# Nanobody substitutions against a DUF465 protein

The target is a DUF465 domain-containing protein from Alphaproteobacteria, possibly one domain of a longer chain.

Target sequence: MNEIEKNHLVKIISRLCHEHRDLKMTIKSMRQTDQHQDIQMQKLINRRDQIKAVIKTLNEKLIPDIIA

Starting nanobody: QVQLQESGGGLVQAGGSLRLSCTTSGFSISLDIMSWFRQAPGEEREFVGEIDGSDGSTRYADSVKGRFTISRDNAKNTFYLQMNSLKTEDTAVYYCARGFRGLDPDELDFYYPWGQGTQVTVSS

Predicted complex (target, then binder):
């Protein structure tokens, strides 16, 4: 992976980190209004978890350059 | 290849000062969030502070705000943790790590790479 590709990947990961944090805050707010069993809240929880998995996968692409 | 290496740890009296360094290789720190964490025995790693490599802005945990300062030297690929007014509760292994903008510091799995750590011991 060249430096331009690494910089693009870092920006993609940063955007995903922002979305993950925003979803955490939204889910927390919905729990405070007693909406924790709402189908909408479960969809947001699933999206948050999917984003976490994607962040970890993309971060692993950066790791092989560190080891090699 | 990318490496993070901490240095500057040691034994210091309460009220004293110590400066830690974290040297990077294999990438420029100018685009990344560079963070300090610490871990006391039996505890989870705790966020200490971070510096944005692009604009030099910093953020700190409340427990160290006003006493600790993070700075950088992009030409040396090094960033620093200046610790002043040290307390015995600051005793820990200190780690540097690369993070990303927007990252919640509670999400330790998102930080990579990590340094090996440097021990700071504050005696009374």
């Amino acid at each position: 992976m060249n430096e331009i590709e690494k910089n693009h990947l870092v920006k993609i990961i940063s955007r995903l980190c922002h979305e993950h944090r925003d979803l955490k805050m939204t889910i927390k707010s919905m729990r405070q209004t007693d909406q924790h069993q709402d189908i909408q809240m479960q969809k947001l929880i699933n999206r948050r978890d999917q984003i976490k998995a994607v962040i970890k996968t993309l971060n692993e692409k950066l790791i092989p350059d560190i080891i090699a | 290849q990318v490496q993070l290496q901490e240095s500057g740890g040691g034994l210091v009296q309460a009220g004293g000062s110590l400066r830690l360094s974290c040297t990077t290789s294999g990438f420029s720190i100018s685009l990344d969030i560079m963070s300090w964490f610490r871990q006391a025995p039996g505890e989870e790693r705790e966020f200490v502070g971070e510096i944005d490599g692009s604009d030099g802005s910093t953020r700190y945990a409340d427990s160290v705000k006003g006493r600790f300062t993070i700075s950088r030297d992009n030409a040396k690929n090094t960033f620093y943790l200046q610790m002043n007014s040290l307390k015995t509760e600051d005793t820990a292994v200190y780690y540097c790590a690369r993070g990303f903008r927007g990252l919640d510091p509670d999400e330790l799995d998102f930080y990579y790479p990590w340094g090996q750590g440097t021990q700071v011991t504050v005696s009374s």

The site is mostly helical, combining nonpolar target residues such as V10, I13, I55 and L62 with basic ones such as R21, K24, K52 and K56. Numbering runs sequentially along each chain, without an antibody scheme. All structures and binding effects here are inferred by computation, not observed. Each design is compared with its parent, the best design so far.

## G to S at position 102

Q: In the binder's CDR3 loop, G102 grazes target C17, H18 and R21. What does serine do here?

A: The design scores below the parent and has no reliable pose. Serine may cost backbone freedom without offering enough in return.

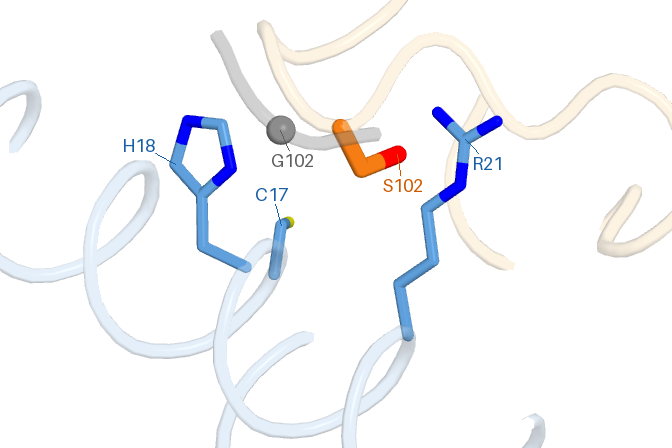
G to S at position 102 near target C17, H18 and R21, with the old residue gray, the new one orange and the target blue. In every panel, a dashed line is a polar contact in that particular model; some don't hold up in repeat predictions, and the text doesn't count them.

## E to A at position 107

Q: Binder E107 rests against target H20 and forms salt bridges with K24 and K52. How does alanine fare?

A: Predicted binding is weaker, and the binder's placement is uncertain. Losing the charge that links both lysines is the likely cause.

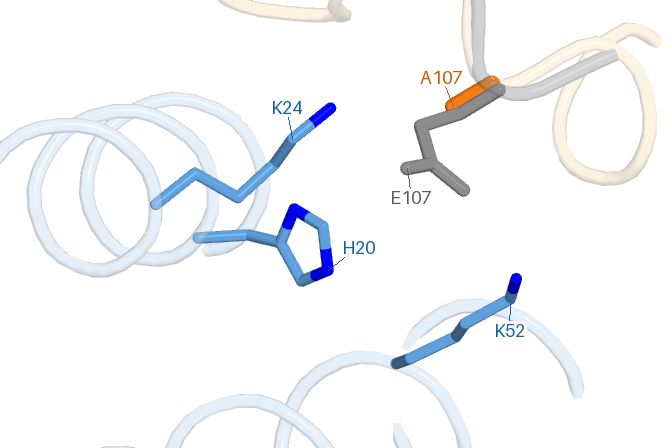
E to A at position 107, overlaid on the parent's pose, with target H20, K24 and K52.

## G to D at position 102

Q: What if aspartate replaces binder G102, which skims target C17, H18 and R21?

A: The design scores about level, and the parent stays. D102 lies against target H18 and R21, making a hydrogen bond and a salt bridge respectively. Binder R98 and D109 gain contacts, while R101 loses its backbone hydrogen bond to target S14. Gains and costs may cancel.

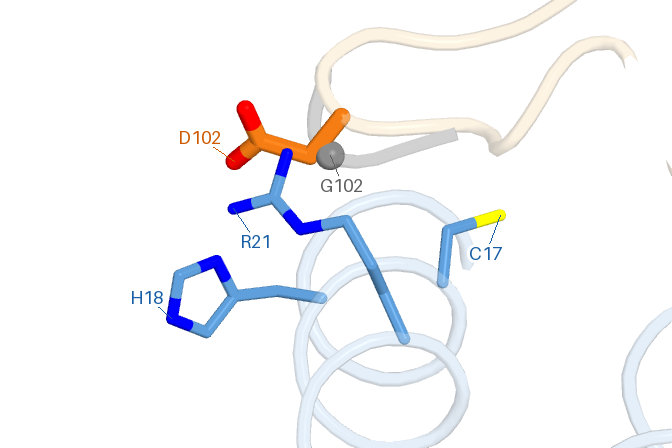
G to D at position 102, with target C17, H18 and R21.

## D to Q at position 104

Q: Binder D104 forms a salt bridge with target K24. What happens with glutamine?

A: This is a predicted loss, with no dependable pose. A neutral amide probably cannot replace the charge pairing.

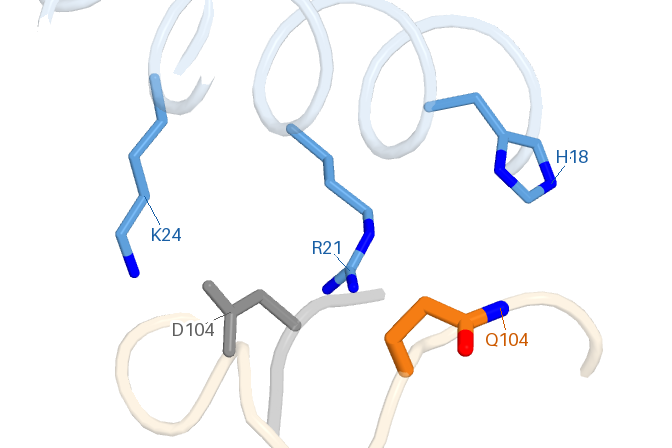
D to Q at position 104, with target H18, R21 and K24.

## F to W at position 110

Q: Binder F110 sits against target H20, K52, I55 and K56, with a backbone hydrogen bond to N59. How does tryptophan compare?

A: It scores below the parent and cannot be placed reliably. The double ring may be too bulky for this spot.

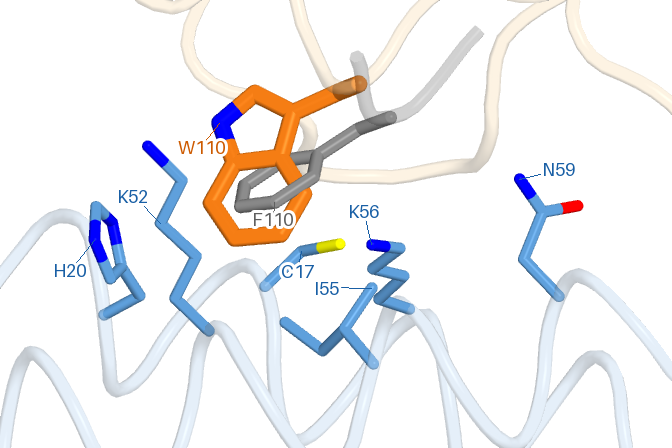
F to W at position 110, with target H20, K52, I55 and K56.

## F to T at position 110

Q: What if threonine replaces the same binder ring, against target H20, K52, I55 and K56?

A: Predicted binding weakens, and no clear pose emerges. Short, polar threonine probably covers I55 and the lysines' hydrocarbon stems poorly.

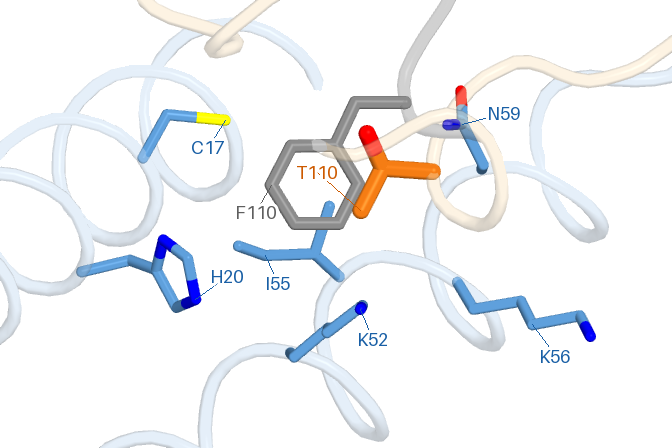
F to T at position 110, with target H20, K52, I55 and K56.

## F to Y at position 110 and Y to F at position 112

Q: Binder F110, in the patch around target I55, gains a hydroxyl, while binder Y112, against target I63, loses one. What follows?

A: The pair scores below the parent, with an uncertain pose. A hydroxyl might crowd position 110, but neither substitution is tested alone.

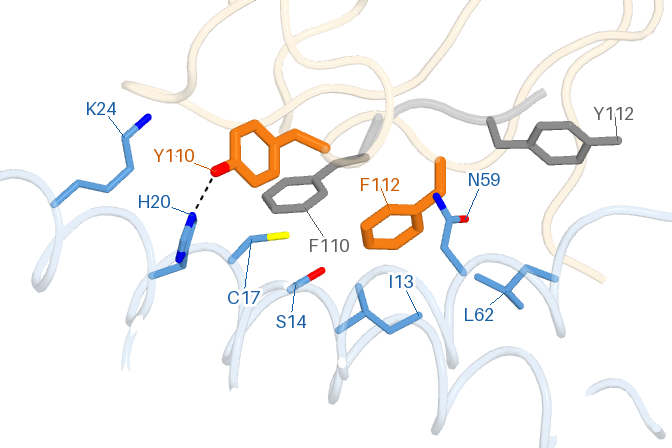
F to Y at position 110 and Y to F at position 112, with target H20, N59 and L62.

## D to E at position 104

Q: Binder D104 pairs with target K24. How does glutamate, one carbon longer, fare?

A: Predicted binding is weaker, and the pose is unresolved. Since the charge is unchanged, reach and geometry probably matter too.

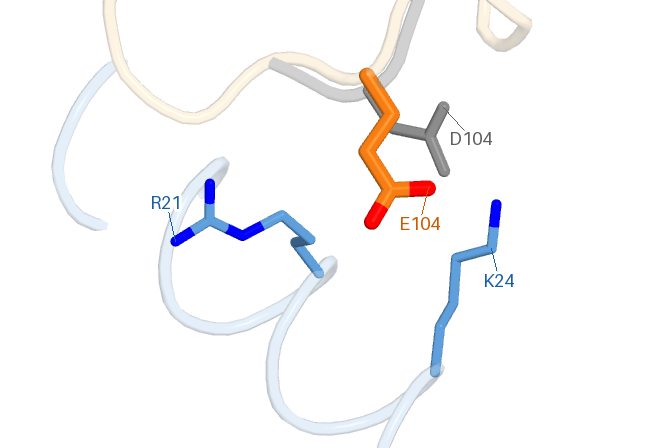
D to E at position 104, overlaid on the parent's pose, with target R21 and K24.

## F to L at position 110

Q: What does leucine do in place of binder F110, which contacts target H20, K52, I55, K56 and N59?

A: It brings a large predicted gain, and this design becomes the parent. L110 nestles against target K52, I55 and K56 but leaves H20, while binder E107 adds packing against target K24. A medium, flexible, nonpolar side chain seems to fit better than a ring.

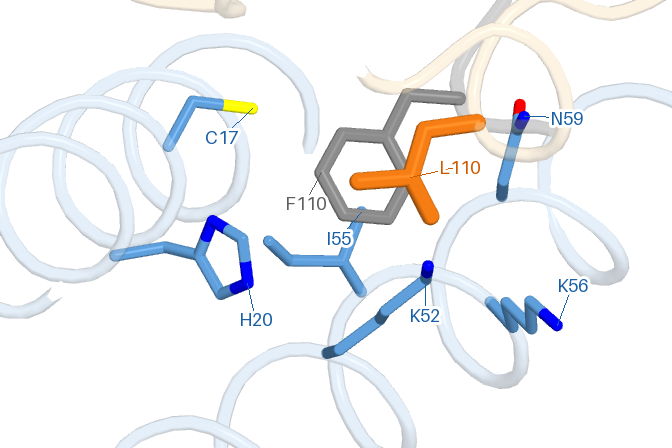
F to L at position 110, with target H20, K52, I55 and K56.

## R to E at position 101

Q: Binder R101 makes a backbone hydrogen bond to target S14. What does reversing its charge do?

A: Predicted binding is about unchanged, so the parent stays. E101 keeps the bond, suggesting that charge matters little here.

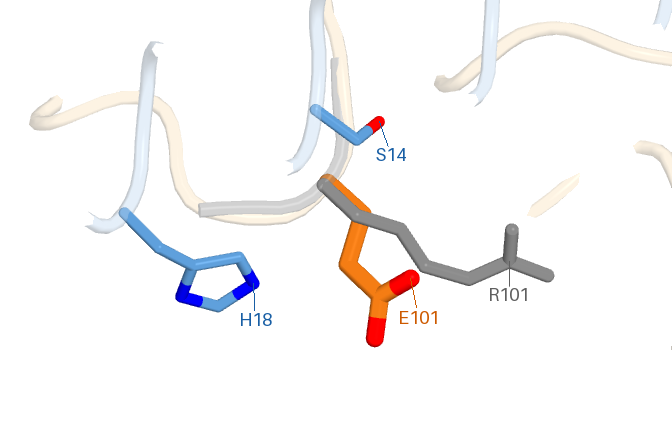
R to E at position 101, with target S14 and H18.

## Y to R at position 112

Q: In the current parent, binder Y112 only brushes target N59. How does arginine compare?

A: It scores above the parent and is carried forward. R112 lies against target N59 and hydrogen-bonds to the backbone of I63. Its length and flexibility probably bring a donor within reach.

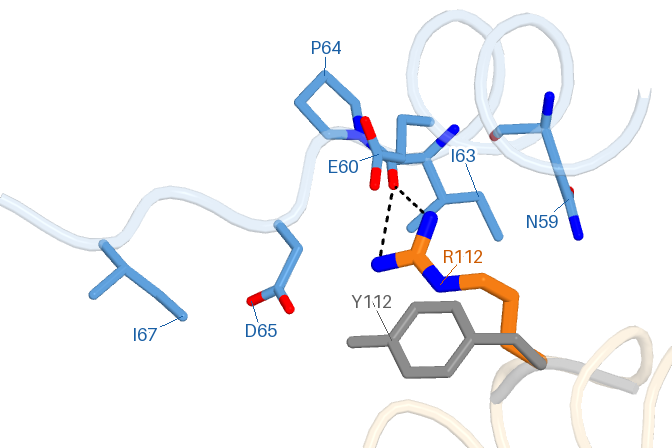
Y to R at position 112, with target N59, E60 and I63.

## F to G at position 100

Q: Binder F100 contacts target V10, I13, N59 and L62. What happens with glycine?

A: Predicted binding is far weaker. G100 makes no lasting contact, although binder F27 now meets target L62. The ring at position 100 probably anchors the loop on this largely nonpolar patch.

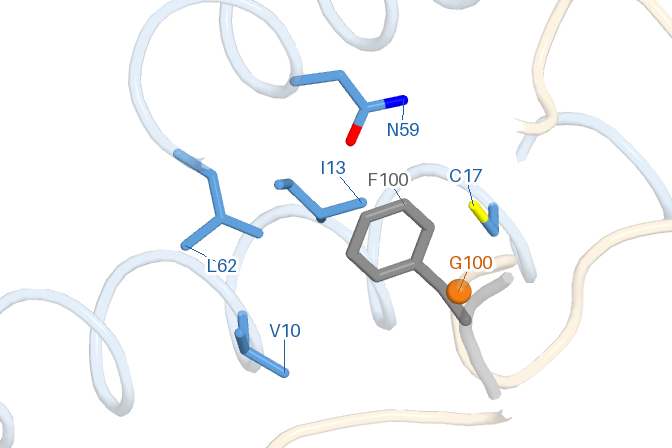
F to G at position 100, with target V10, I13, N59 and L62.

## L to R at position 31

Q: In CDR1, binder L31 leans on target N7. What does arginine change?

A: The design scores about the same and is not kept. R31 forms a salt bridge with target E3, hydrogen-bonds to N7 and touches K6 and V10. These added contacts do not explain the flat result.

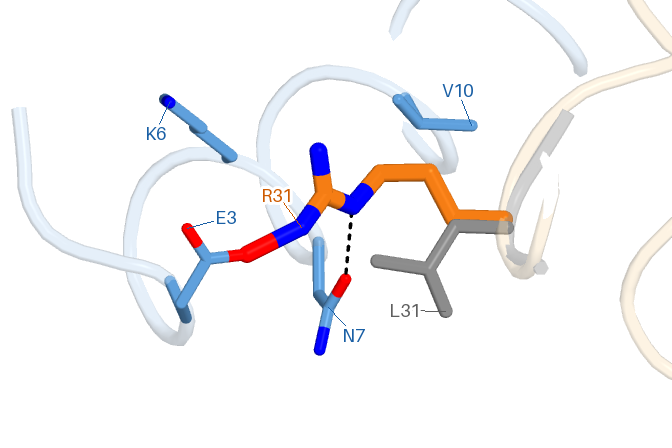
L to R at position 31, with target E3, K6, N7 and V10.

## L to P at position 110

Q: Binder L110 meets target K52, I55 and K56 and, in this parent, has a backbone hydrogen bond to N59. How does proline fare?

A: The predicted loss is large, with no trustworthy pose. Proline lacks an amide hydrogen and restricts the backbone, so it may disrupt both bonding and loop shape.

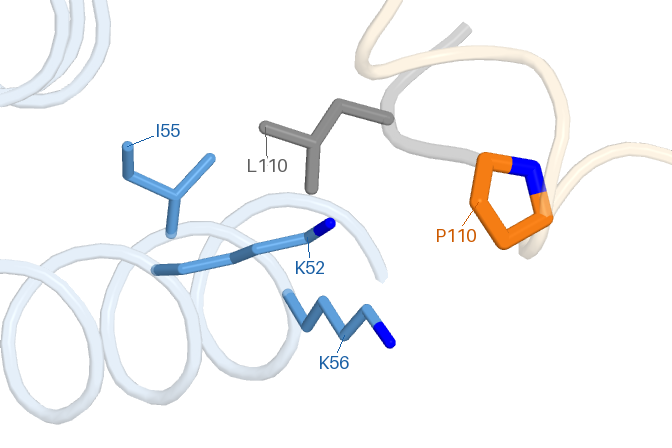
L to P at position 110, overlaid on the parent's pose, with target K52, I55 and K56.

## E to T at position 107

Q: Binder E107 lies against target H20 and K24 and forms salt bridges with K24 and K52. What does threonine do?

A: It scores below the parent. T107 makes only a hydrogen bond to target K24. Elsewhere, binder V2 gains target P64 and binder R98 loses target I63. As with alanine, the missing charge is the likely cost.

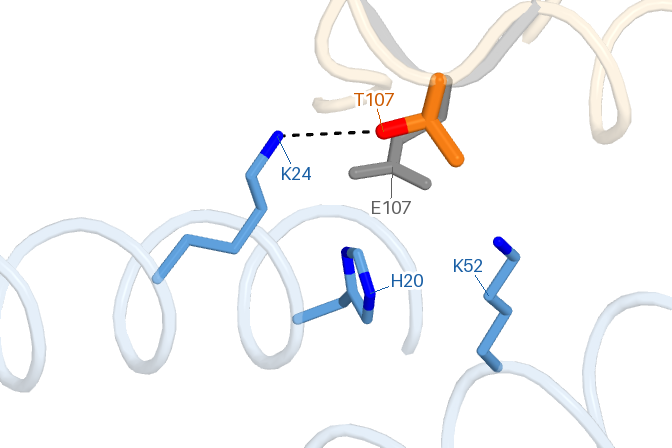
E to T at position 107, with target H20, K24 and K52.

## D to Y at position 32 and R to S at position 101

Q: Binder D32 grazes target V10, and binder R101 has a backbone hydrogen bond to target S14. What do tyrosine and serine do together?

A: Predicted binding is stronger, and both are carried forward. Y32 rests on target V10, and S101 hydrogen-bonds to target H18. Binder V2 again gains target P64, while binder R98 loses target I63. Nonpolar cover, the new hydrogen bond or both could be responsible.

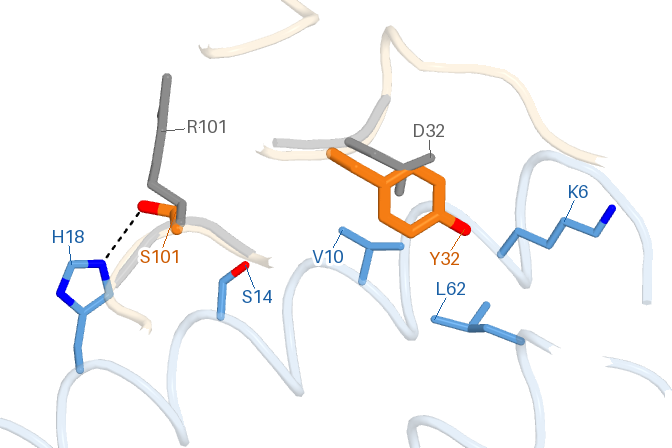
D to Y at position 32 and R to S at position 101, with target V10, S14 and H18.

## S to D at position 101 and L to A at position 103

Q: Binder S101 hydrogen-bonds to target H18, and binder L103 sits on target C17. How do aspartate and alanine compare?

A: There is little predicted change, and the parent stays. D101 keeps the bond, while A103 only skims target C17 and R21. Binder L110 loses contact with target K56, and the backbone hydrogen bond to target N59 passes from L110 to binder R112. The substitutions may each be mild or may offset one another.

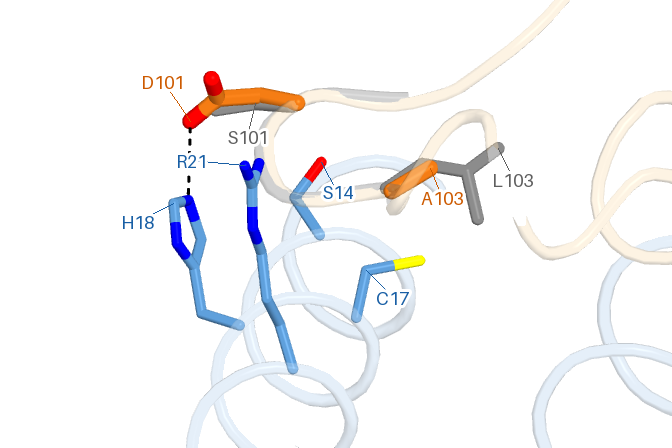
S to D at position 101 and L to A at position 103, with target C17, H18 and R21.

## The resulting nanobody and the target's preferences

The best design carries D to Y at position 32, R to S at position 101, F to L at position 110 and Y to R at position 112. It scores far above the start, and its interface is predicted with confidence.

Final sequence: QVQLQESGGGLVQAGGSLRLSCTTSGFSISLYIMSWFRQAPGEEREFVGEIDGSDGSTRYADSVKGRFTISRDNAKNTFYLQMNSLKTEDTAVYYCARGFSGLDPDELDLYRPWGQGTQVTVSS

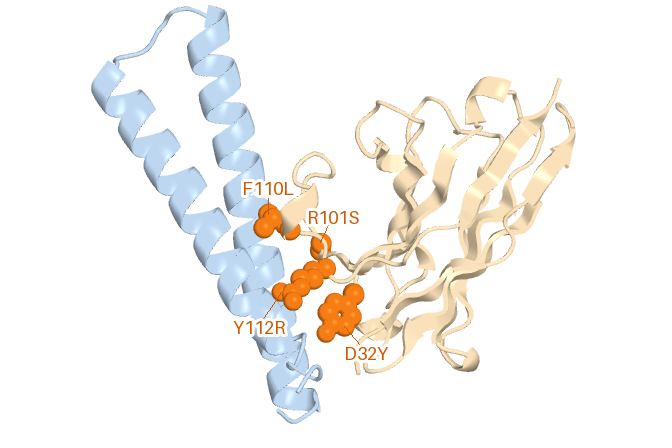
The final complex, with the target pale blue, the binder pale orange and side chains that differ from the start as orange spheres.

The predictions favor a CDR3 with two nonpolar anchors: phenylalanine at position 100, over target V10, I13 and L62, and leucine at 110, against target K52, I55 and K56. Between them they favor acids facing lysines, with aspartate at 104 for target K24 and glutamate at 107 for K24 and K52. Binder D109 also pairs with target K52 and K56, though it is never varied.

Arginine is favored at binder position 112, where the final model shows it pairing with target E60 and resting on I63. Tyrosine at 32 and serine at 101 are supported only as a pair. Extra contacts from binder positions 31 and 102 bring no clear predicted gain.

The predictions argue against stripping the ring from position 100, putting serine at 102, neutralizing 104 or 107, lengthening the acid at 104, and placing an aromatic ring, threonine or proline at 110.